# Side-chain replacements in a minibinder against a cellobiose-specific PTS IIA component

The starting design is a 92-residue, three-helix minibinder that lies against its target mainly through helices 1 and 3. The target is the cellobiose-specific IIA component of a Bacillota phosphotransferase system (PTS). All structures and outcomes here are computed, not measured.

Target sequence: MEEMELICFQIISSVGEAKSCYVKAMEAARNRNFELAEKLISQGDDLCLEGHKIHGKLIQKEASGERVDMNLLLVHSEDQLVGAEIVKIMVLEILQVYQQLDDK

Starting binder sequence: SELEDELEEAADDFQSAAKALRNALLREDSDDTIEEAAEDVLRKAERLKRVVEEAREEGVELSLDVIAALVLMENKDDIELLLSFIKAKKNQ

The predicted pose of the binder on its target:
């Protein structure tokens, strides 16, 4: 497998698991386990950071003058980075709802 | 119920397979190792899909753990694409 393909699939797999972690955090909060929910959010954040760091390798190559060819797989991997951030935003709002329900 | 237990098991197995594939990609394991991990993800995805379909037919509600696995399963097409790249290189 070529280096570019490997990088794109590394991003896709890392942020895919991040989204899964964020959704599991909602279940933990639903069950009133807010410590686990925060741990799962942190795990999702680590996975998103990993994906962004891998993507940053491509930015550094272009900044150094190396050519990085655009293709549909690369565009897709970048869409997944954005998708994970959107999922995080929605999940964080829902976690606040569960916390407010618990305070009542 | 037995079906709710099967849902959780299928979801856990799929997520474990996906994690193994991610780790193989990050370690830059051989194409054969990555291929084997990707095929396992697809097998677990097919099982999870079948159990979810049965649960929907019987009116069983999906837990957020199962839904989290289904969100991750949106990557199934990407896993199939990964396999096609590996197999294309073997034919060259």
């Amino acid at each position: 497998m070529e280096e570019m393909e490997l990088i794109c699939f590394q991003i896709i797999s890392s942020v895919g698991e991040a989204k899964s972690c964020y959704v599991k955090a909602m279940e933990a909060a639903r069950n009133r386990n807010f410590e686990l929910a925060e741990k799962l959010i942190s795990q999702g954040d680590d996975l998103c950071l990993e994906g962004h760091k891998i993507h940053g390798k491509l930015i550094q190559k272009e900044a150094s003058g190396e050519r990085v060819d655009m293709n549909l797989l690369l565009v897709h991997s970048e869409d997944q980075l954005v998708g994970a951030e959107i999922v995080k935003i929605m999940v964080l709002e829902i976690l606040q709802v569960y916390q407010q329900l618990d305070d009542k | 119920s037995e079906l709710e237990d099967e849902l959780e098991e299928a979801a856990d197995d799929f997520q474990s397979a996906a994690k193994a594939l991610r780790n193989a990609l990050l370690r830059e394991d051989s194409d054969d190792t990555i291929e084997e991990a990707a095929e396992d993800v697809l097998r677990k995805a097919e099982r999870l899909k079948r159990v979810v379909e049965e649960a929907r037919e019987e009116g069983v509600e999906l837990s957020l753990d199962v839904i989290a696995a289904l969100v991750l399963m949106e990557n199934k097409d990407d896993i199939e694409l990964l396999l096609s790249f590996i197999k294309a290189k073997k034919n060259q």

On binder helix 1, Arg22 forms salt bridges with target Glu17 and Glu50, and Leu25 rests on target Leu6 and Phe9. Helix 3 runs from target Glu27 past Ser20 to Phe9, where binder Leu81, Leu82 and Phe85 gather. Each variant is built on the running best, initially this design, and every replacement is in the binder.

Variant 1. Lys19→Gln and Val71→Phe replace residues that graze the target, the first at Glu17 and the second at Lys19 and Val23. The predicted verdict is weaker binding. Phe71 settles against target Val23 while Gln19 stays marginal, and these contacts do not explain the decline.

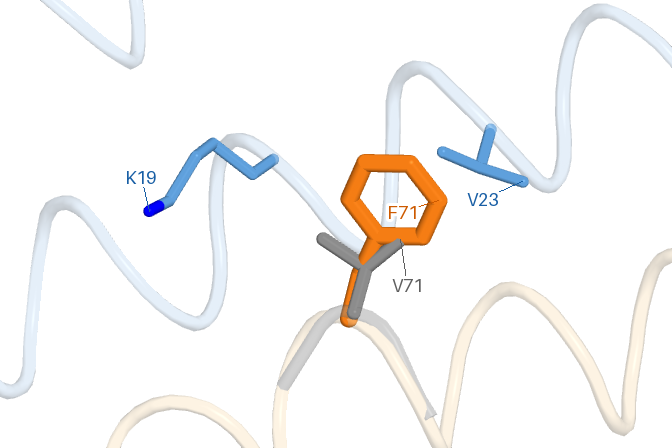
Val71→Phe beside target Lys19 and Val23, with the old side chain gray, the new one orange and target residues blue. Each close-up shows one of several predicted models, with close polar atoms joined by dashes; the discussion ignores those that don't recur across predictions.

Variant 2. Leu25→Ile changes the residue on target Leu6 and Phe9, and Ala68→Val one that sits against target Ser20, Val23 and Lys24. With both installed, the binder is predicted to be far inferior. No reliable complex emerges. Both new side chains branch next to the backbone, and either could crowd a close fit.

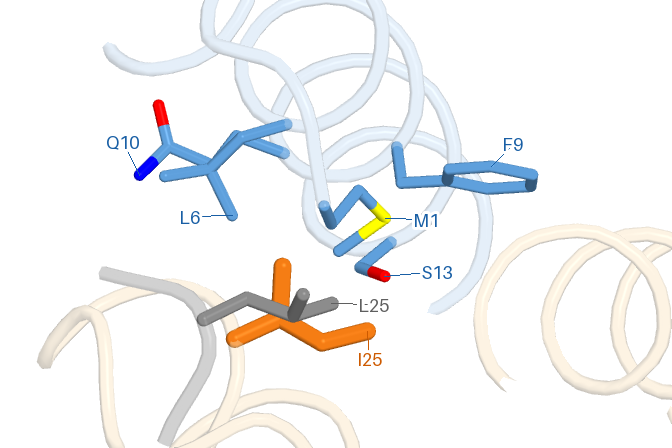
Leu25→Ile with target Met1, Leu6, Phe9, Gln10 and Ser13.

Variant 3. Leu25→Phe and Leu81→Tyr put rings at two positions that touch target Phe9. Predicted binding goes down sharply. Phe25 adds target Met1 and Ser13, but Tyr81 trades Phe9 for Leu73. Binder Arg22 gains a hydrogen bond to target Ser14 yet stops packing against Ser14, Glu17 and Leu47, suggesting that the added bulk unsettles it.

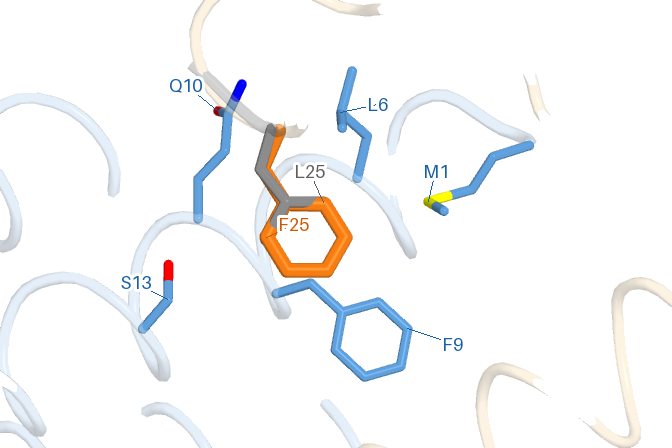
Leu25→Phe with target Met1, Leu6, Phe9, Gln10 and Ser13.

Variant 4. Lys19→Arg keeps a positive charge near target Glu17, and Ala68→Gly removes the methyl group facing target Ser20, Val23 and Lys24. Predicted affinity comes out far ahead, and this becomes the running best. Arg19 remains peripheral, and Gly68 keeps a backbone hydrogen bond to Ser20. Binder Leu64 and Val71 now reach target Lys24 and Ser20 respectively, and Asp65 forms a salt bridge with Lys24, although Gln15 loses its hydrogen bonds. Glycine plausibly lets helix 3 sit closer, but its effect is not isolated.

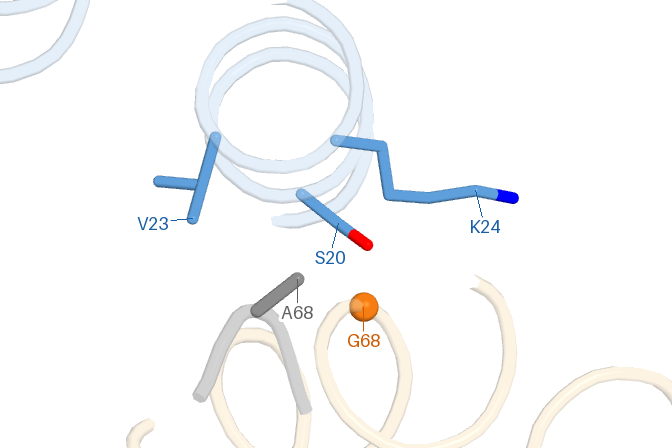
Ala68→Gly with target Ser20, Val23 and Lys24.

Variant 5. Arg19→His alters the light contact with target Glu17, and Asp78→Thr a residue that lies on target Ile12 and hydrogen-bonds to His76. The computed verdict is that binding worsens. His19 gains a hydrogen bond to Glu17. Thr78 keeps both partners and adds target Phe9, while binder Leu81 loses that ring. This loss, or the missing charge beside His76, may outweigh the gains.

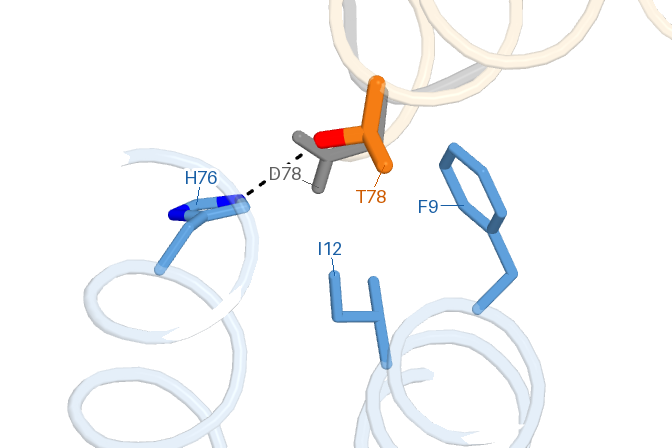
Asp78→Thr with target Phe9, Ile12 and His76.

Variant 6. Leu26→Met lengthens a side chain touching target Gln10 and Glu50, and Lys49→Glu reverses a charge away from the interface. With these installed, the binder is expected to be about equivalent, so the running best stands. Met26 extends to target Ile54 without evident benefit, and Glu49 finds no partner.

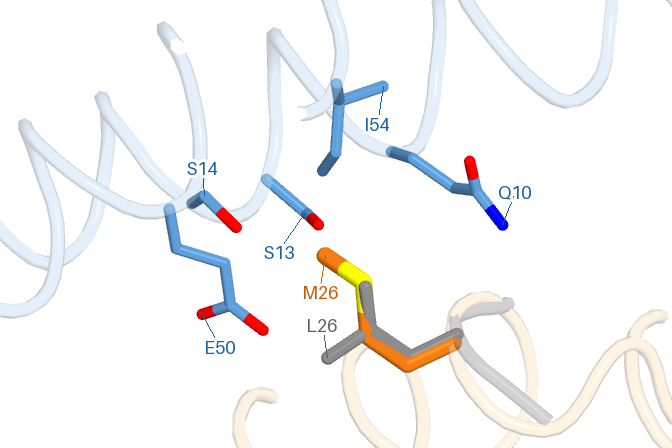
Leu26→Met with target Gln10, Ser13, Ser14, Glu50 and Ile54.

Variant 7. Ala18→Met enlarges a residue just within reach of target Glu17, and Leu25→Tyr the one on target Leu6 and Phe9. Modelled binding goes down. Met18 makes no lasting contact, while Tyr25 spreads onto target Gln10 and Ser13. Binder Arg22 loses the same packing as in variant 3, which suggests that a ring at 25 disturbs it.

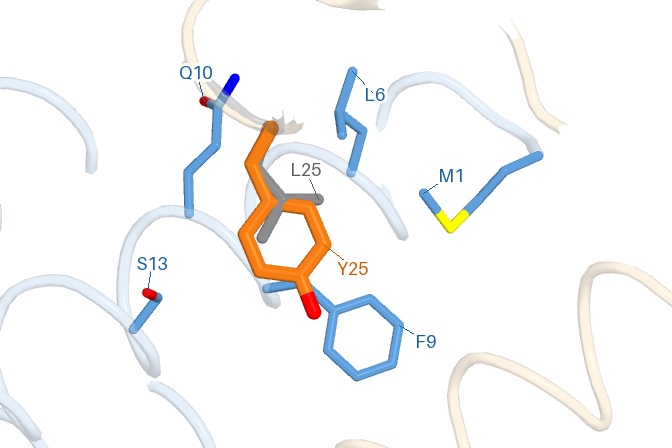
Leu25→Tyr with target Met1, Leu6, Phe9, Gln10 and Ser13.

Variant 8. Gly68→Phe, Asn75→Ile and Asp78→Val make helix 3 more hydrophobic. The old residues respectively bond to target Ser20, brush Ile12 and Gly16, and bond to His76. Predicted affinity falls far behind the running best, with no dependable placement of the binder. A ring at 68 may simply not fit, though the loss of two polar side chains could also matter.

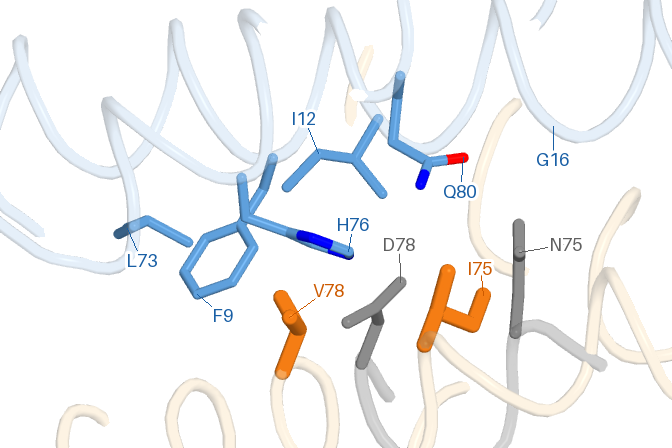
Asp78→Val and Asn75→Ile with target Phe9, Ile12, Gly16, Leu73, His76 and Gln80.

Variant 9. Gln15→Asp changes a residue now only skimming target Ser20 and Lys24, and Asn23→His one with no stable partner. The predicted verdict is improved binding, and both are carried forward. Asp15 stays in light contact with Lys24, His23 remains unengaged, and binder Leu64 picks up target Ala28. Attraction between aspartate and lysine may help, although no salt bridge appears here.

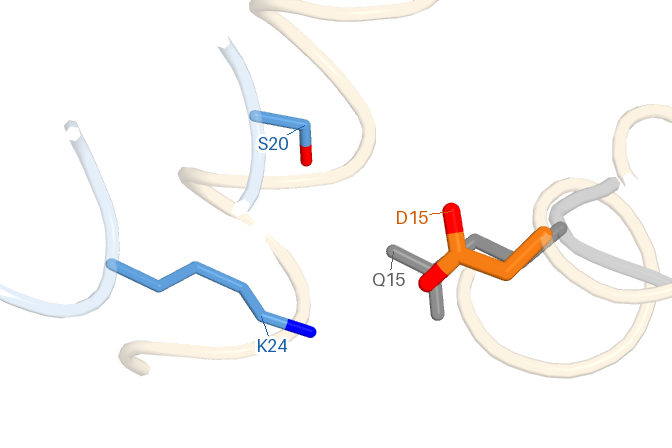
Gln15→Asp with target Ser20 and Lys24.

Variant 10. Leu64→Phe changes the residue against target Lys24, Glu27 and Ala28, while Leu81→Met and Leu82→Glu alter two leucines on target Phe9. With all three installed, the binder is predicted to be much inferior. Phe64 exchanges Ala28 for target Leu36, and binder Asp15 replaces Asp65 as the partner of Lys24. Met81 and Glu82 keep their contacts, but a carboxylate against target Met1 and Phe9 is probably costly.

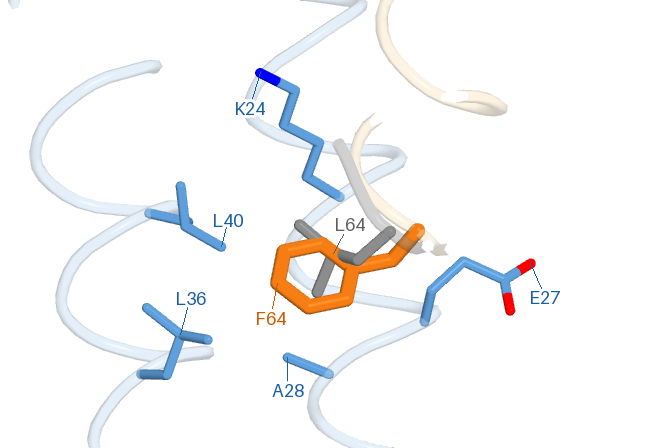
Leu64→Phe with target Lys24, Glu27, Ala28, Leu36 and Leu40.

Variant 11. Leu25→Trp enlarges the contact with target Leu6 and Phe9, and Leu72→Ser shrinks the one with target Gly16 and Glu17. Predicted binding drops steeply, and the complex cannot be modelled with confidence. Tryptophan may overfill its site, and serine may leave the surface at Gly16 uncovered.

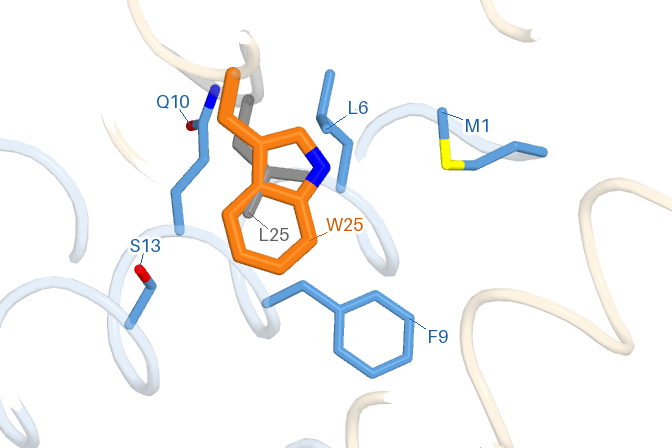
Leu25→Trp with target Met1, Leu6, Phe9, Gln10 and Ser13.

Variant 12. Leu26→Met, beside target Gln10 and Glu50, is paired with Asp65→Asn, which neutralizes the salt-bridge partner of target Lys24. Computed affinity comes out behind. Met26 again reaches target Ile54, and Asn65 hardly meets Lys24, which pairs with binder Asp15 instead. Binder Lys89 also loses its salt bridge to target Glu2. Since Met26 was tolerated earlier, Asn65 is the likelier cause.

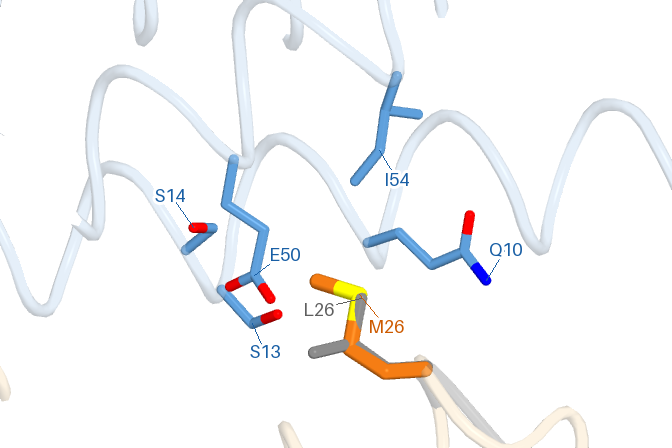
Leu26→Met with target Gln10, Ser13, Ser14, Glu50 and Ile54.

Variant 13. Leu26→Met, at the same site, is combined with Glu36→Ala and Asp77→Pro, both at positions without a regular target partner. The modelled verdict is steady binding, and none is kept. Met26 once more adds target Ile54, and the other two stay off the interface. Proline usually strains a helix, but no penalty shows here.

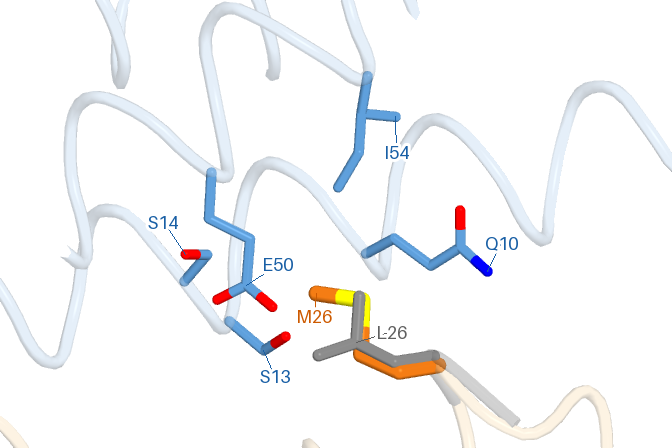
Leu26→Met with target Gln10, Ser13, Ser14, Glu50 and Ile54.

Variant 14. Arg22→Asn replaces the partner of target Glu17 and Glu50, Leu26→Phe the contact with Gln10 and Glu50, and Leu82→Val the contact with Met1 and Phe9. With these installed, the binder is expected to be far inferior. Asn22 offers only a hydrogen bond to target Ser13, Phe26 adds Ile54, and Val82 loses Met1. The missing salt bridges are the likeliest cost.

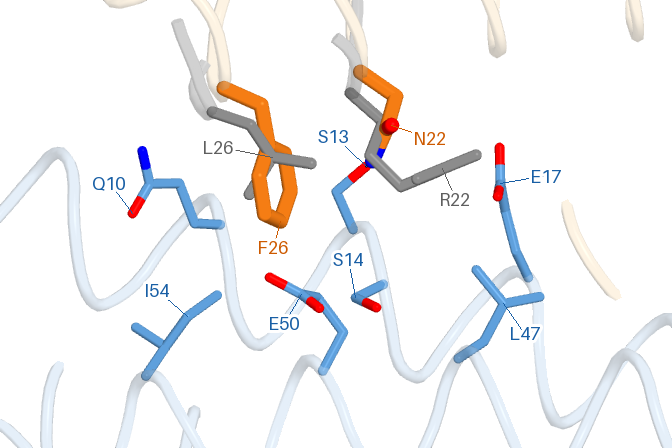
Arg22→Asn and Leu26→Phe with target Gln10, Ser13, Ser14, Glu17, Leu47, Glu50 and Ile54.

Variant 15. Leu64→Lys and Ala69→Asp add charges, the first against target Lys24, Glu27 and Ala28 and the second near Ser20. Predicted binding goes down markedly. Lys64 keeps only Glu27. Binder Asp69 and Asp15 pair with Lys24 while Asp65 lets go, and binder Ile67 and Val71 lose contacts. The new charges may shift helix 3 from its seat.

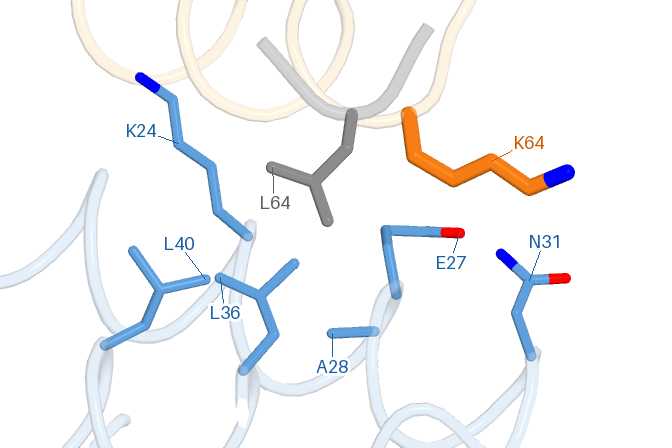
Leu64→Lys with target Lys24, Glu27, Ala28, Asn31, Leu36 and Leu40.

Variant 16. Ala18→Lys places a charge near target Glu17, and Arg22→Tyr removes the one bridging target Glu17 and Glu50. Modelled affinity comes out far behind. Tyr22 still covers target Ser13, Ser14 and Leu47 but forms neither salt bridge, and Lys18 only grazes Glu17. Together with variant 14, this suggests that position 22 needs charge as well as reach.

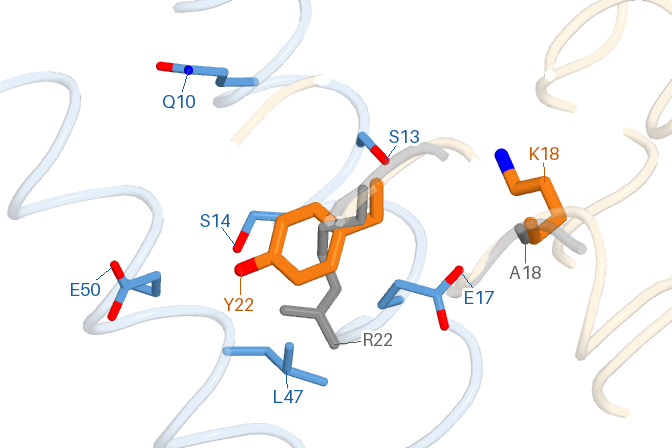
Arg22→Tyr and Ala18→Lys with target Gln10, Ser13, Ser14, Glu17, Leu47 and Glu50.

Variant 17. Ile34→Met and Asn75→Gln alter light contacts, the first with target Met1 and Leu6 and the second with Ile12, Gly16 and Gln80. The predicted verdict is little change, and the running best is retained. Met34 rests against Met1 and Gln75 stays loosely engaged, so these conservative exchanges appear to add little.

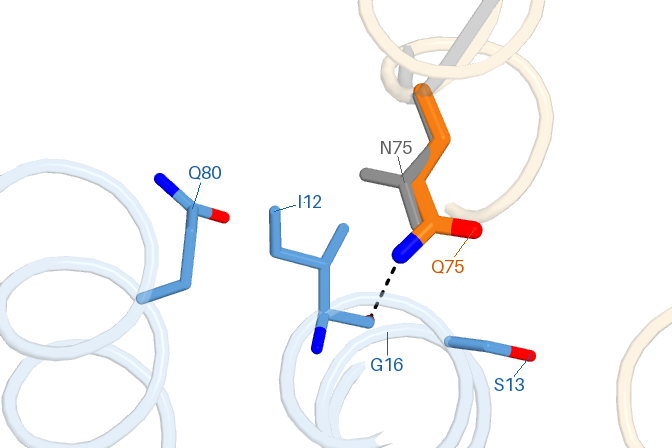
Asn75→Gln with target Ile12, Ser13, Gly16 and Gln80.

Variant 18. Ala18→Asn changes a residue near target Glu17, Leu64→Gly removes the side chain on target Lys24, Glu27 and Ala28, and Phe85→Ile trims the contact with target Glu5, Phe9 and Leu73. With these installed, the binder is predicted to be superior and becomes the running best. Asn18 and Gly64 touch only lightly, and Ile85 keeps Glu5 and Phe9. Binder Asn75 bonds to the backbone of target Ile12, and Asp15 takes over Lys24 from Asp65. Less bulk may let helix 3 seat better, but both new bonds also appear in variant 10, so they alone do not explain the gain.

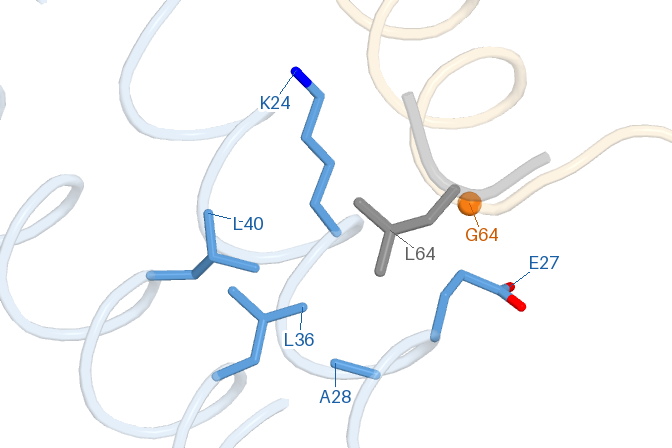
Leu64→Gly with target Lys24, Glu27, Ala28, Leu36 and Leu40.

Variant 19. Leu72→Phe enlarges the residue over target Gly16 and Glu17, and Leu82→Val shortens the one on target Met1 and Phe9. Computed binding goes down. Phe72 adds target Ser20, and Val82 cedes Met1 to binder Ile86. Binder Arg22 stops packing against Glu17 and Asn75 loses its hydrogen bond, perhaps because the ring crowds them.

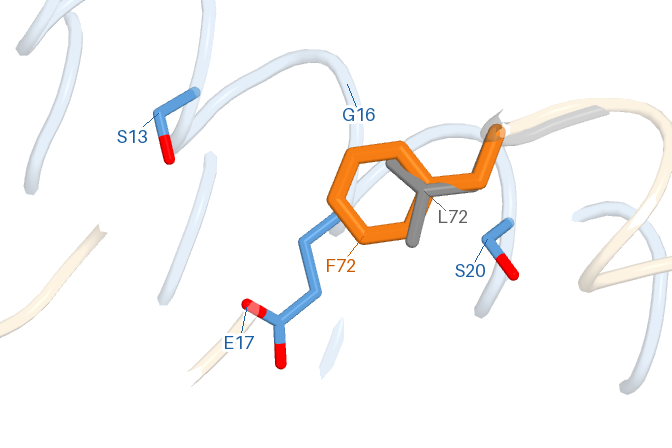
Leu72→Phe with target Ser13, Gly16, Glu17 and Ser20.

The best design overall is variant 18, whose confidently modelled interface is predicted to bind far better than the start. It carries Gln15→Asp, Ala18→Asn, Lys19→Arg, Asn23→His, Leu64→Gly, Ala68→Gly and Phe85→Ile.

Final binder sequence: SELEDELEEAADDFDSANRALRHALLREDSDDTIEEAAEDVLRKAERLKRVVEEAREEGVELSGDVIGALVLMENKDDIELLLSIIKAKKNQ

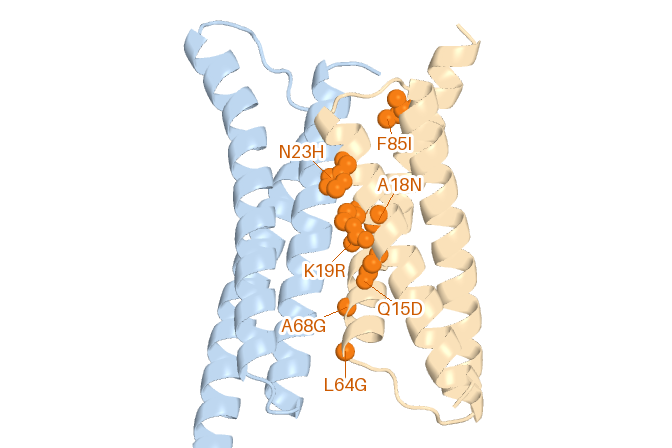
The final complex, with the target pale blue, the binder pale orange and side chains that differ from the start as orange spheres.

Because replacements came in groups, preferences at single positions are inferences. On binder helix 1, the predictions favor arginine at 22 between target Glu17 and Glu50, leucine at 25 on Leu6 and Phe9, and leucine or methionine at 26. Target Lys24 suits an acidic partner, finally Asp15. On helix 3, they favor glycine at 64 and 68, leucine at 72 over target Gly16, an amide at 75 near Ile12, and aspartate at 78 beside His76. Aliphatic side chains at 81, 82 and 85 surround target Phe9, and binder Lys89 pairs with target Glu2 and Glu5. The predictions argue against aromatic or β-branched residues at 25 and 68, phenylalanine or lysine at 64, a neutral residue at 22, and a shorter or charged side chain at 82.